The target is a disease resistance protein from Brassica carinata, or possibly one domain of it: MDMSYSLNLKEVPNLSNATNLETLILNACESLVEIPTWFQNLSRLKNLKMVGCKKLEVLPININLKSLCHLDLSHCTQLKTFPEISTSIEYLDLEYTGVEEVPSSIRSWPNLAKLSMPGYKSLRMFPDVLDSME

The starting design is a 71-residue minibinder: NRKEKRIMKILEDFVEDVKKAIKKAKSKEEKYEIFANAGDTIFSIKRNQSIKVRLYGNDLMYDLYLFLKSQ

A model of the two together, with the target as the first chain:
């Protein structure tokens, strides 16, 4: 489901009945302020893309998106809180956000393969350096 | 098991070598690059392992992150 460029959308309509939804794209939803707690009812959601949600600042607590693999929150410039909404994440993109600290909870994310963070350089977790480590 | 212990030992030894390299680096930019490359290596080693090894790799990665922040 792609709802990109919904510039006046302040709330995501409740999609809890979309139980087969695997991909939700909300790119450039520039009036969207929060990720609501009912997102955890999207039990098959694998990909959540919210690139450029410039007013996004509220993340739910005590939820777990159980199937989530790819979370892209890049260019969410008002986001200052690390997204602790899923322990199944493989790819997390936080470039061009205000998120500066990595919480200890990521130790419990067994599938985490890539974390991109704002800063001087992205934190990279891909294997291109193995052959140079002699 | 024996395989898991060997892989966890490899990860431990690698992280200690990375800490030494970070400490020797003369700029903040170089320290961050060493850390980022180390992260790629740790996740490459752990990605096809048991959940115990993967979580141990995350523990070591977080320890390395805290070490970087202390520099």
């Amino acid at each position: 489901m792609d709802m990109s460029y919904s510039l006046n959308l302040k709330e995501v309509p409740n999609l809890s009945n979309a139980t087969n939804l695997e991909t939700l794209i909300l790119n450039a939803c520039e009036s969207l302020v929060e990720i609501p707690t009912w997102f955890q009812n999207l039990s098959r959601l694998k990909n959540l893309k919210m690139v450029g949600c410039k007013k996004l600042e509220v993340l739910p607590i005590n939820i777990n998106l159980k199937s989530l693999c790819h979370l892209d929150l890049s260019h969410c410039t008002q986001l200052k809180t690390f997204p602790e909404i899923s322990t199944s994440i493989e790819y997390l993109d936080l470039e061009y956000t205000g998120v500066e600290e990595v919480p200890s909870s990521i130790r419990s994310w067994p599938n985490l393969a890539k974390l991109s963070m704002p800063g001087y350089k992205s934190l990279r977790m891909f294997p291109d350096v193995l052959d140079s480590m002699e | 098991n024996r395989k898991e212990k060997r892989i966890m030992k490899i990860l431990e030894d690698f992280v200690e070598d990375v800490k030494k390299a970070i400490k020797k680096a003369k700029s903040k930019e170089e320290k961050y690059e060493i850390f980022a490359n180390a992260g790629d290596t740790i996740f490459s080693i752990k990605r096809n392992q048991s959940i115990k090894v993967r979580l141990y790799g995350n523990d070591l990665m977080y320890d390395l992150y805290l070490f970087l922040k202390s520099q």

The site is mostly loops and short helices. At the start, the binder's third helix lies along the target from Val102 to Pro110, while its second helix touches Leu112, Ala113, Leu123 and Arg124. Throughout, residues numbered up to 71 are the binder's, and higher numbers are the target's.

All structures and outcomes here are computed predictions, untested by experiment. Each trial mutates the best design so far, the parent sequence, and is compared with it.

## Trial 1

What happens with N37D, T41I, I45K and D59Q together? The binder's Asn37, Thr41 and Ile45 have no steady target contact, while Asp59 forms a salt bridge with the target's Arg107.

The variant ranks far better and becomes the parent sequence. The pose shifts, and Asp37 hydrogen bonds to Ser122 and the backbone of Arg124, Met125 and Phe126. Ile41 packs against Phe126 and Leu130, Lys45 reaches Met133, and Gln59 hydrogen bonds to Arg107. The first helix also joins in. The broader interface probably explains the gain, though no single mutation can be credited.

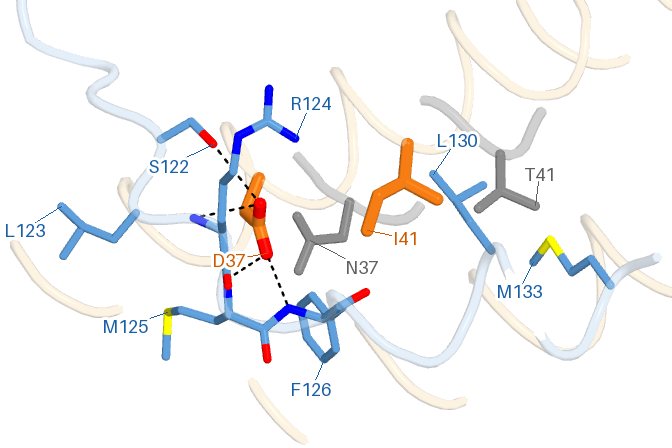
N37D and T41I near Ser122, Phe126 and Leu130, with old side chains gray, new ones orange and target residues blue. In every panel, a dashed line is a polar contact in that particular model; the text follows the consensus of the predictions, so the two can differ.

## Trial 2

Met61, on the third helix, has no lasting contact with the target. What does M61W do?

It ranks better and is carried forward. Trp61 packs against the target's Val102, Ile106 and Leu115, so the broad ring likely covers a hydrophobic patch that methionine leaves unused.

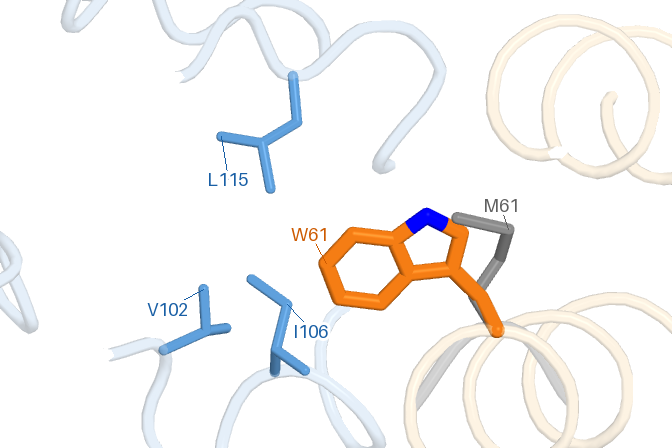
M61W beside Val102, Ile106 and Leu115.

## Trial 3

Asn58 hydrogen bonds to the target's backbone at Ile106 and Trp109 and touches Arg107. Tyr65 hydrogen bonds to Glu101 and the Val102 backbone. How do N58Q and Y65I fare?

They rank far worse, and no reliable pose emerges. Glutamine may overreach the backbone groups, and isoleucine lacks tyrosine's hydroxyl; either could be responsible.

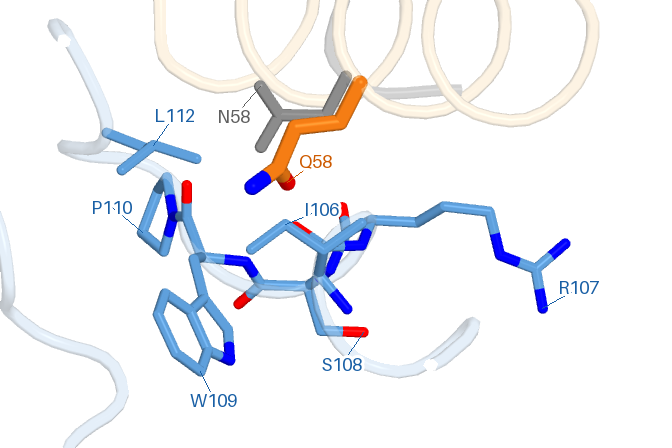
N58Q overlaid on the parent's pose, near Ile106, Arg107 and Trp109.

## Trial 4

What about Y32W, F35L, K45E and Y62N? Tyr32 and Phe35 rest against the target's Tyr120, Lys45 contacts Met133, and Tyr62 lies across the stretch from Val102 to Arg107.

This set ranks far worse, with the binder's placement uncertain. Losing Tyr62's broad ring is a plausible cause, but the other mutations also alter the interface.

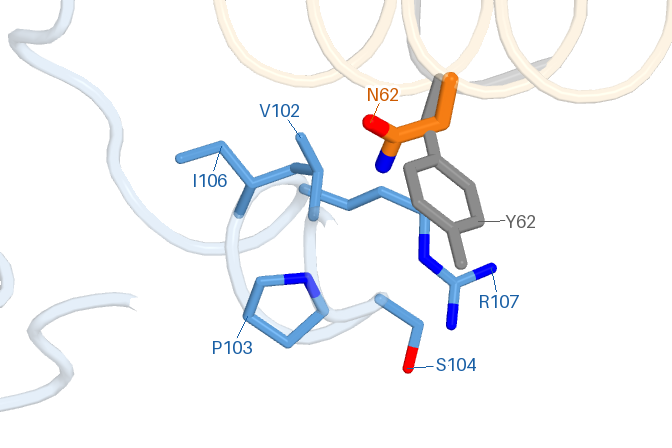
Y62N overlaid on the parent's pose, near Val102, Pro103 and Arg107.

## Trial 5

Ala25 sits in a binder loop with no steady target contact. Asp37 holds the loop from Ser122 to Phe126, Lys45 meets Met133, and Trp61 covers the Val102 patch. Where do A25G, D37E, K45I and W61R lead?

The design ranks far worse and cannot be placed with confidence. Arginine would bring charge to a hydrophobic patch, and glutamate may fit the loop less neatly, but their effects cannot be separated.

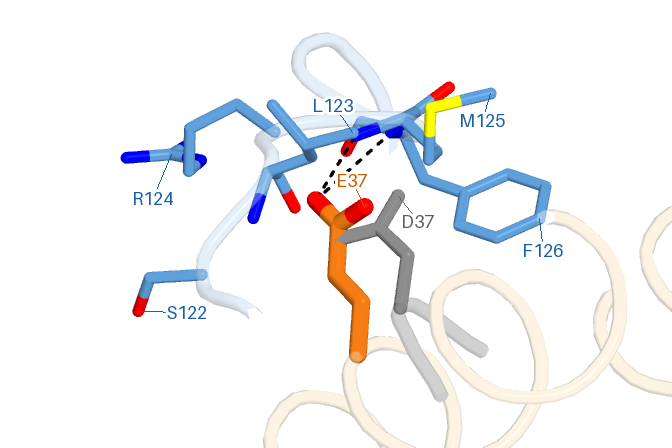
D37E beside the loop from Ser122 to Phe126.

## Trial 6

Val18, on the first helix, touches the target's Phe126, and Lys45 hydrogen bonds to the Met133 backbone. What follows from V18A and K45R?

The ranking is about the same, and the parent sequence stays. Ala18 only grazes Phe126, while Arg45 packs against Leu130 instead of Met133. Both positions seem to allow some latitude.

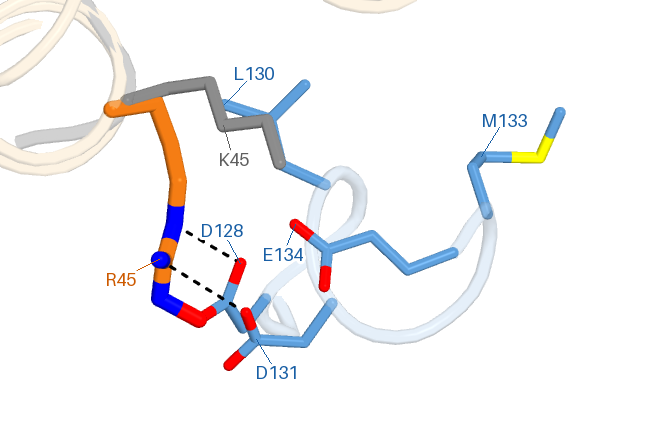
K45R near Leu130, Met133 and Glu134.

## Trial 7

Phe43, on the second helix, packs against the target's Leu112 and Ala113. What is the effect of F43I?

This single mutation ranks far worse and leaves no dependable pose. Hydrophobicity alone is evidently insufficient. Isoleucine branches at its beta carbon, close to the backbone, which may suit both the helix and this surface poorly.

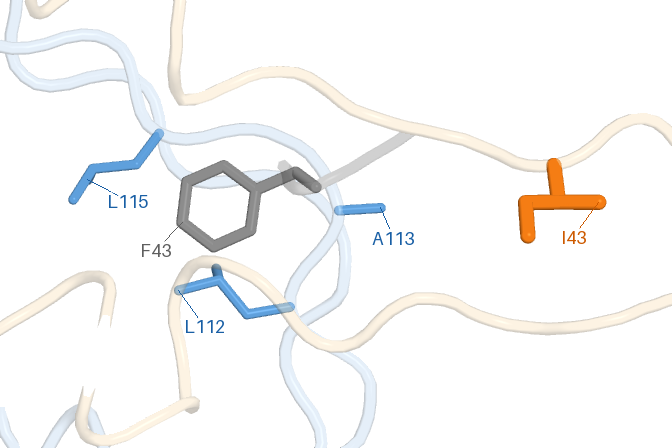
F43I overlaid on the parent's pose, near Leu112, Ala113 and Leu115.

## Trial 8

How does the design respond to D40E, I41K, K45P and I51L? Asp40 forms a salt bridge with the target's Lys114 and a hydrogen bond with Ser122. Ile41 packs against Phe126, Val129, Leu130 and Met133, Lys45 contacts Met133, and Ile51 touches Pro110.

It ranks worse. Glu40 loses the salt bridge, and Lys41 brings a positive charge close to Arg124. Pro45 touches Leu130 but may distort the helix, while Leu51 keeps the Pro110 contact. Any of the first three could contribute to the drop.

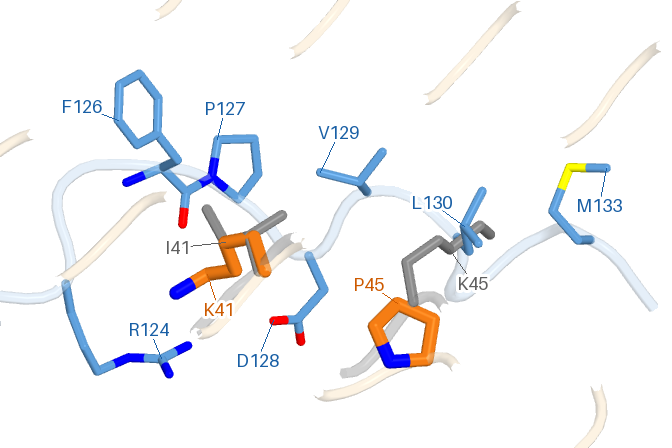
I41K and K45P near Arg124, Phe126 and Leu130.

## Trial 9

Ala36 fits against the target's Tyr120, Lys121 and Ser122, and Asn58 bonds to the backbone of Ile106 and Trp109. What comes of A36V and N58R?

The pair ranks far worse. Val36 touches Met117 instead, and Arg58 stretches to the backbone of Trp109, Pro110 and Leu112. Meanwhile the binder's Phe35 leaves Tyr120, and Asp37 loses its bond to Phe126. The extra bulk may push the second helix out of its fit.

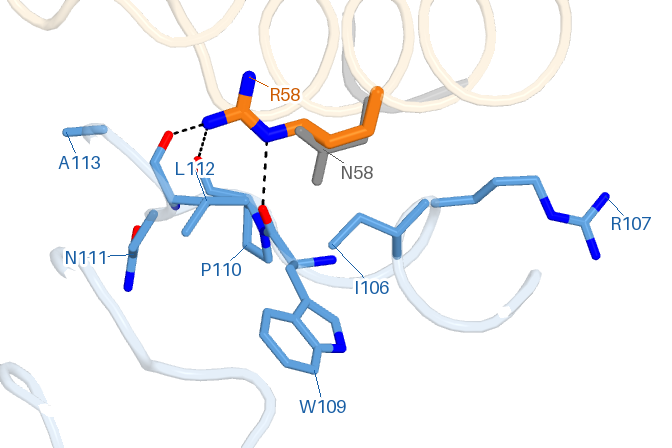
N58R near Ile106, Trp109, Pro110 and Leu112.

## Trial 10

And L55Y with N58S? Leu55 rests on the target's Ser108 and Pro110, next to Asn58's backbone bonds with Ile106 and Trp109.

The result ranks worse. Tyr55 keeps the same partners, and Ser58 still bonds to Trp109 but no longer to Ile106. Serine may be too short to bridge the two, although tyrosine's bulk could also matter.

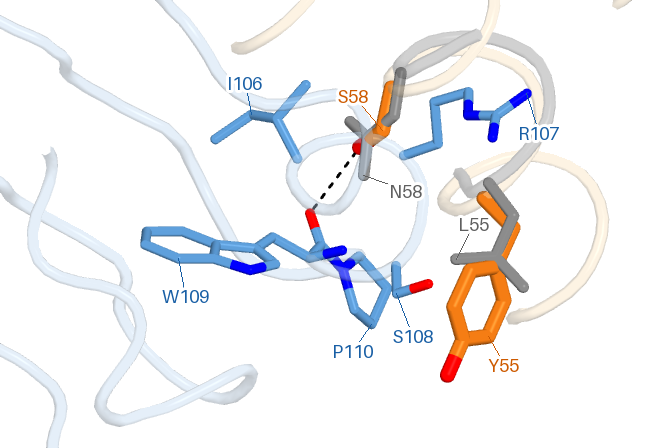
N58S and L55Y beside the stretch from Ile106 to Pro110.

## Trial 11

Glu16 has no steady target contact, Glu33 touches Leu123, Asp37 bonds to Ser122 and the nearby backbone, and Trp61 packs against Val102, Ile106 and Leu115. What do E16K, E33D, D37E and W61M bring?

Together they rank far worse. Lys16 makes no contact, and Asp33 gains a bond to the Lys121 backbone. Glu37 keeps the backbone bonds but loses the hydrogen bond to Ser122, and Met61 leaves the hydrophobic patch. Given trial 2, removing tryptophan probably accounts for part of the loss.

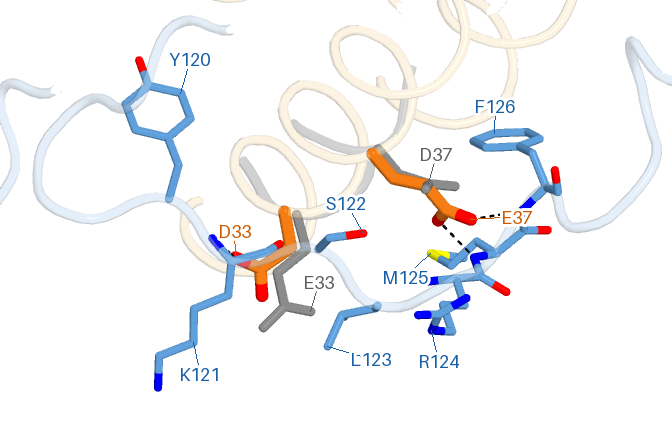
D37E and E33D near Lys121, Ser122 and Phe126.

## Trial 12

What happens to the second helix with I41V, K45I, K46A and R47Y? Ile41 covers the target's patch from Phe126 to Met133, and Lys45 bonds to the Met133 backbone. Lys46 bonds to the Leu112 backbone, and Arg47 bonds to Tyr91 and touches Ala113.

This variant ranks worse. Val41 reaches only Val129, Ile45 packs against Leu130 and Met133, Ala46 loses contact, and Tyr47 retains just Ala113. Thinner packing at 41 and the lost hydrogen bonds likely share the cost.

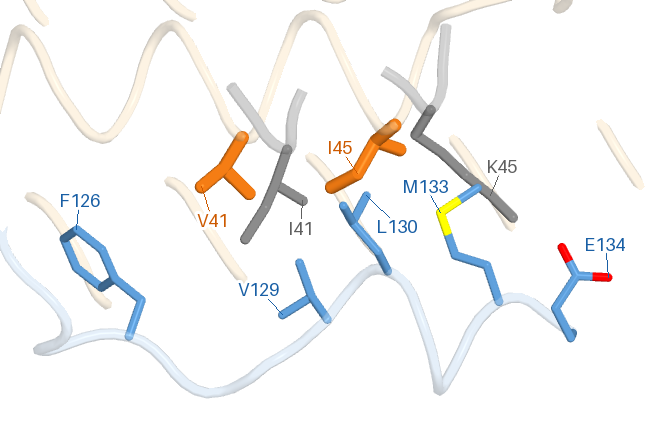
I41V and K45I near Phe126, Val129, Leu130 and Met133.

## Trial 13

Asp40 pairs with the target's Lys114 and hydrogen bonds to Ser122. How does D40G compare?

On its own, it ranks worse. Gly40 has no steady contact, and the binder's Asp37 loses its hold on Met125 and Phe126. The carboxylate probably helps seat this part of the helix, which glycine may also loosen.

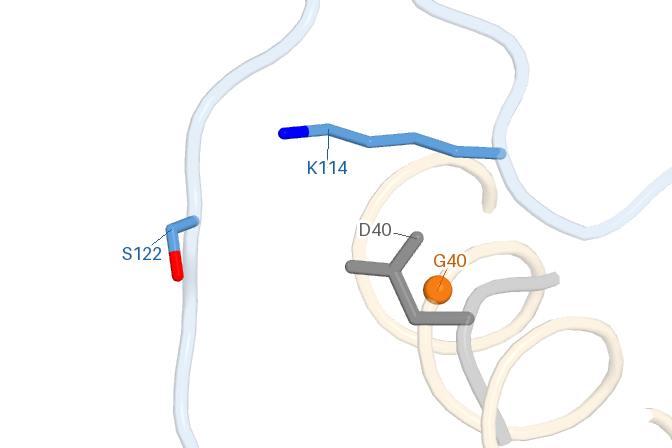
D40G beside Lys114 and Ser122.

## Trial 14

Phe43 lies against the target's Leu112 and Ala113, and Gln59 touches Arg107. What do F43L and Q59D change?

The design ranks far better and becomes the parent sequence. Leu43 keeps both partners and adds Lys114, while Asp59 restores the starting design's salt bridge with Arg107. The binder's Ala38 also gains contact with Phe126, and Lys46 with the Pro110 backbone. Closer seating and charge pairing may both help; neither mutation is tested alone.

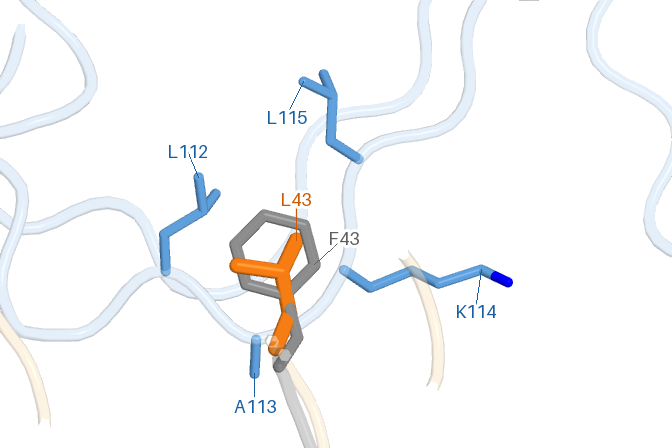
F43L beside Leu112, Ala113 and Lys114.

## Trial 15

Leu43 now touches the target's Leu112, Ala113 and Lys114. What does L43V do?

It ranks far worse. Val43 reaches only Ala113, the pose shifts, and the first helix loses contacts with Phe126 and Met133. Valine is short and, like isoleucine in trial 7, beta-branched, suggesting that this position needs both reach and a slim base.

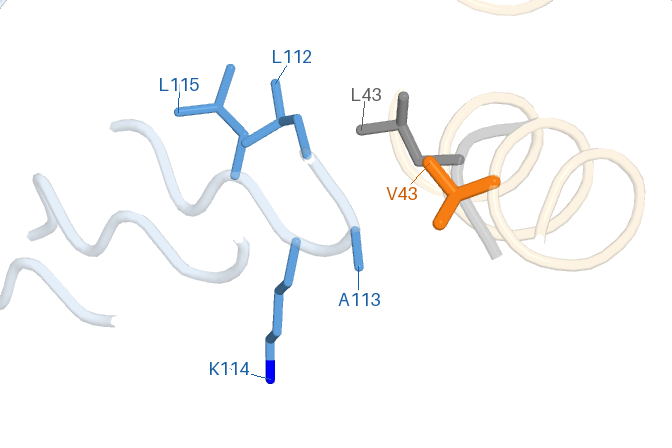
L43V near Leu112, Ala113 and Lys114.

## Trial 16

Glu33 touches the target's Leu123, and Leu43 spans Leu112 to Lys114. How do E33Y and L43W fare?

They rank far worse. Tyr33 leaves Leu123 and merely brushes Met125. Trp43 keeps Leu112 and Ala113 but loses Lys114, and the binder's Asp37 and Ala38 both lose interactions with Phe126. Tryptophan may wedge the helix away, though Tyr33 could share the blame.

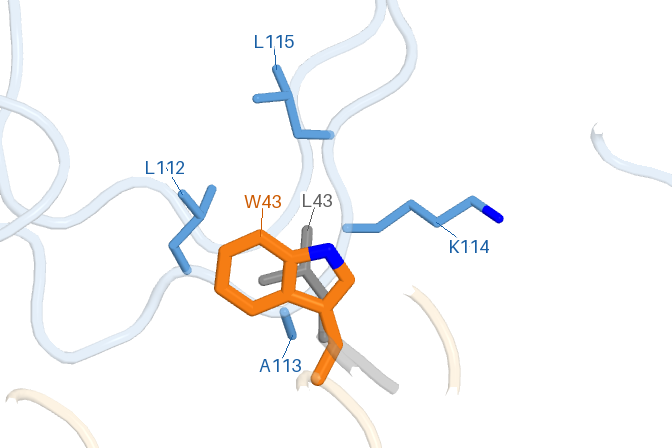
L43W near Leu112, Ala113 and Lys114.

## Trial 17

On the first helix, Phe14 packs against the target's Phe126, Val129 and Leu130, and Val18 touches Phe126. What results from F14A and V18I?

The variant ranks far worse. Ala14 scarcely reaches Val129 and Leu130, and Ile18 has no steady contact. Since trial 6 tolerates a weakened contact at 18, losing Phe14's ring is the likelier cause.

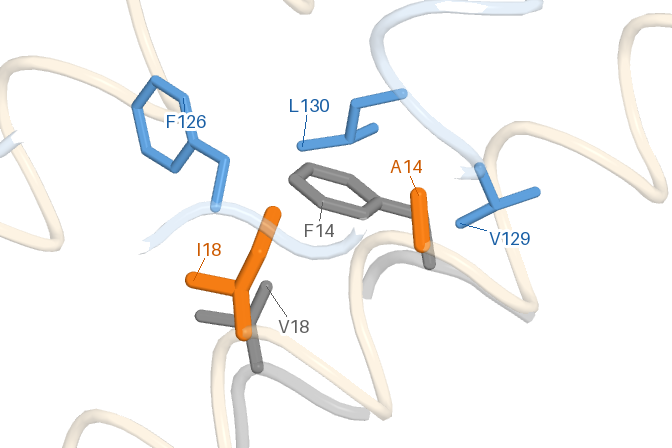
F14A and V18I near Phe126, Val129 and Leu130.

## What the target wants

The best design comes from trial 14. It carries N37D, T41I, F43L, I45K and M61W, ranks far better than the start, and has a confidently predicted interface.

Its sequence is: NRKEKRIMKILEDFVEDVKKAIKKAKSKEEKYEIFADAGDIILSKKRNQSIKVRLYGNDLWYDLYLFLKSQ

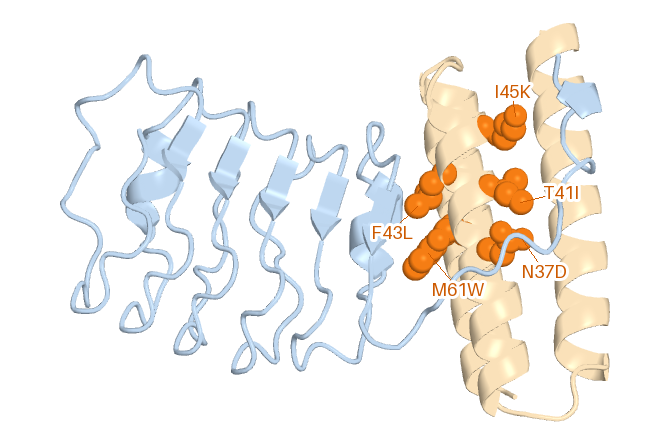
The final complex, with the target pale blue, the binder pale orange and side chains that differ from the start as orange spheres.

The predictions favor covering two hydrophobic patches: the target's Phe126, Val129 and Leu130 with the binder's Phe14 and Ile41, and its Val102, Ile106 and Leu115 with Trp61, flanked by Tyr62 and Tyr65. Between them, position 43 does best with leucine and also accepts phenylalanine.

They also favor short polar side chains facing the target's exposed backbone, with Asp37 at Arg124 to Phe126 and Asn58 at Ile106 to Trp109. Asp40 and Asp59 complement the target's Lys114 and Arg107, while the binder's Lys46 and Arg47 add hydrogen bonds. Positions 18 and 45 appear more forgiving.

The clearest things to avoid are beta-branched residues at 43, glycine at 40 and a return to methionine at 61. With less certainty, because these mutations come in groups, the predictions also disfavor lengthening Asp37, replacing Asn58, enlarging Ala36, shrinking Phe14 or Tyr62, and placing positive charge at 41 or 61.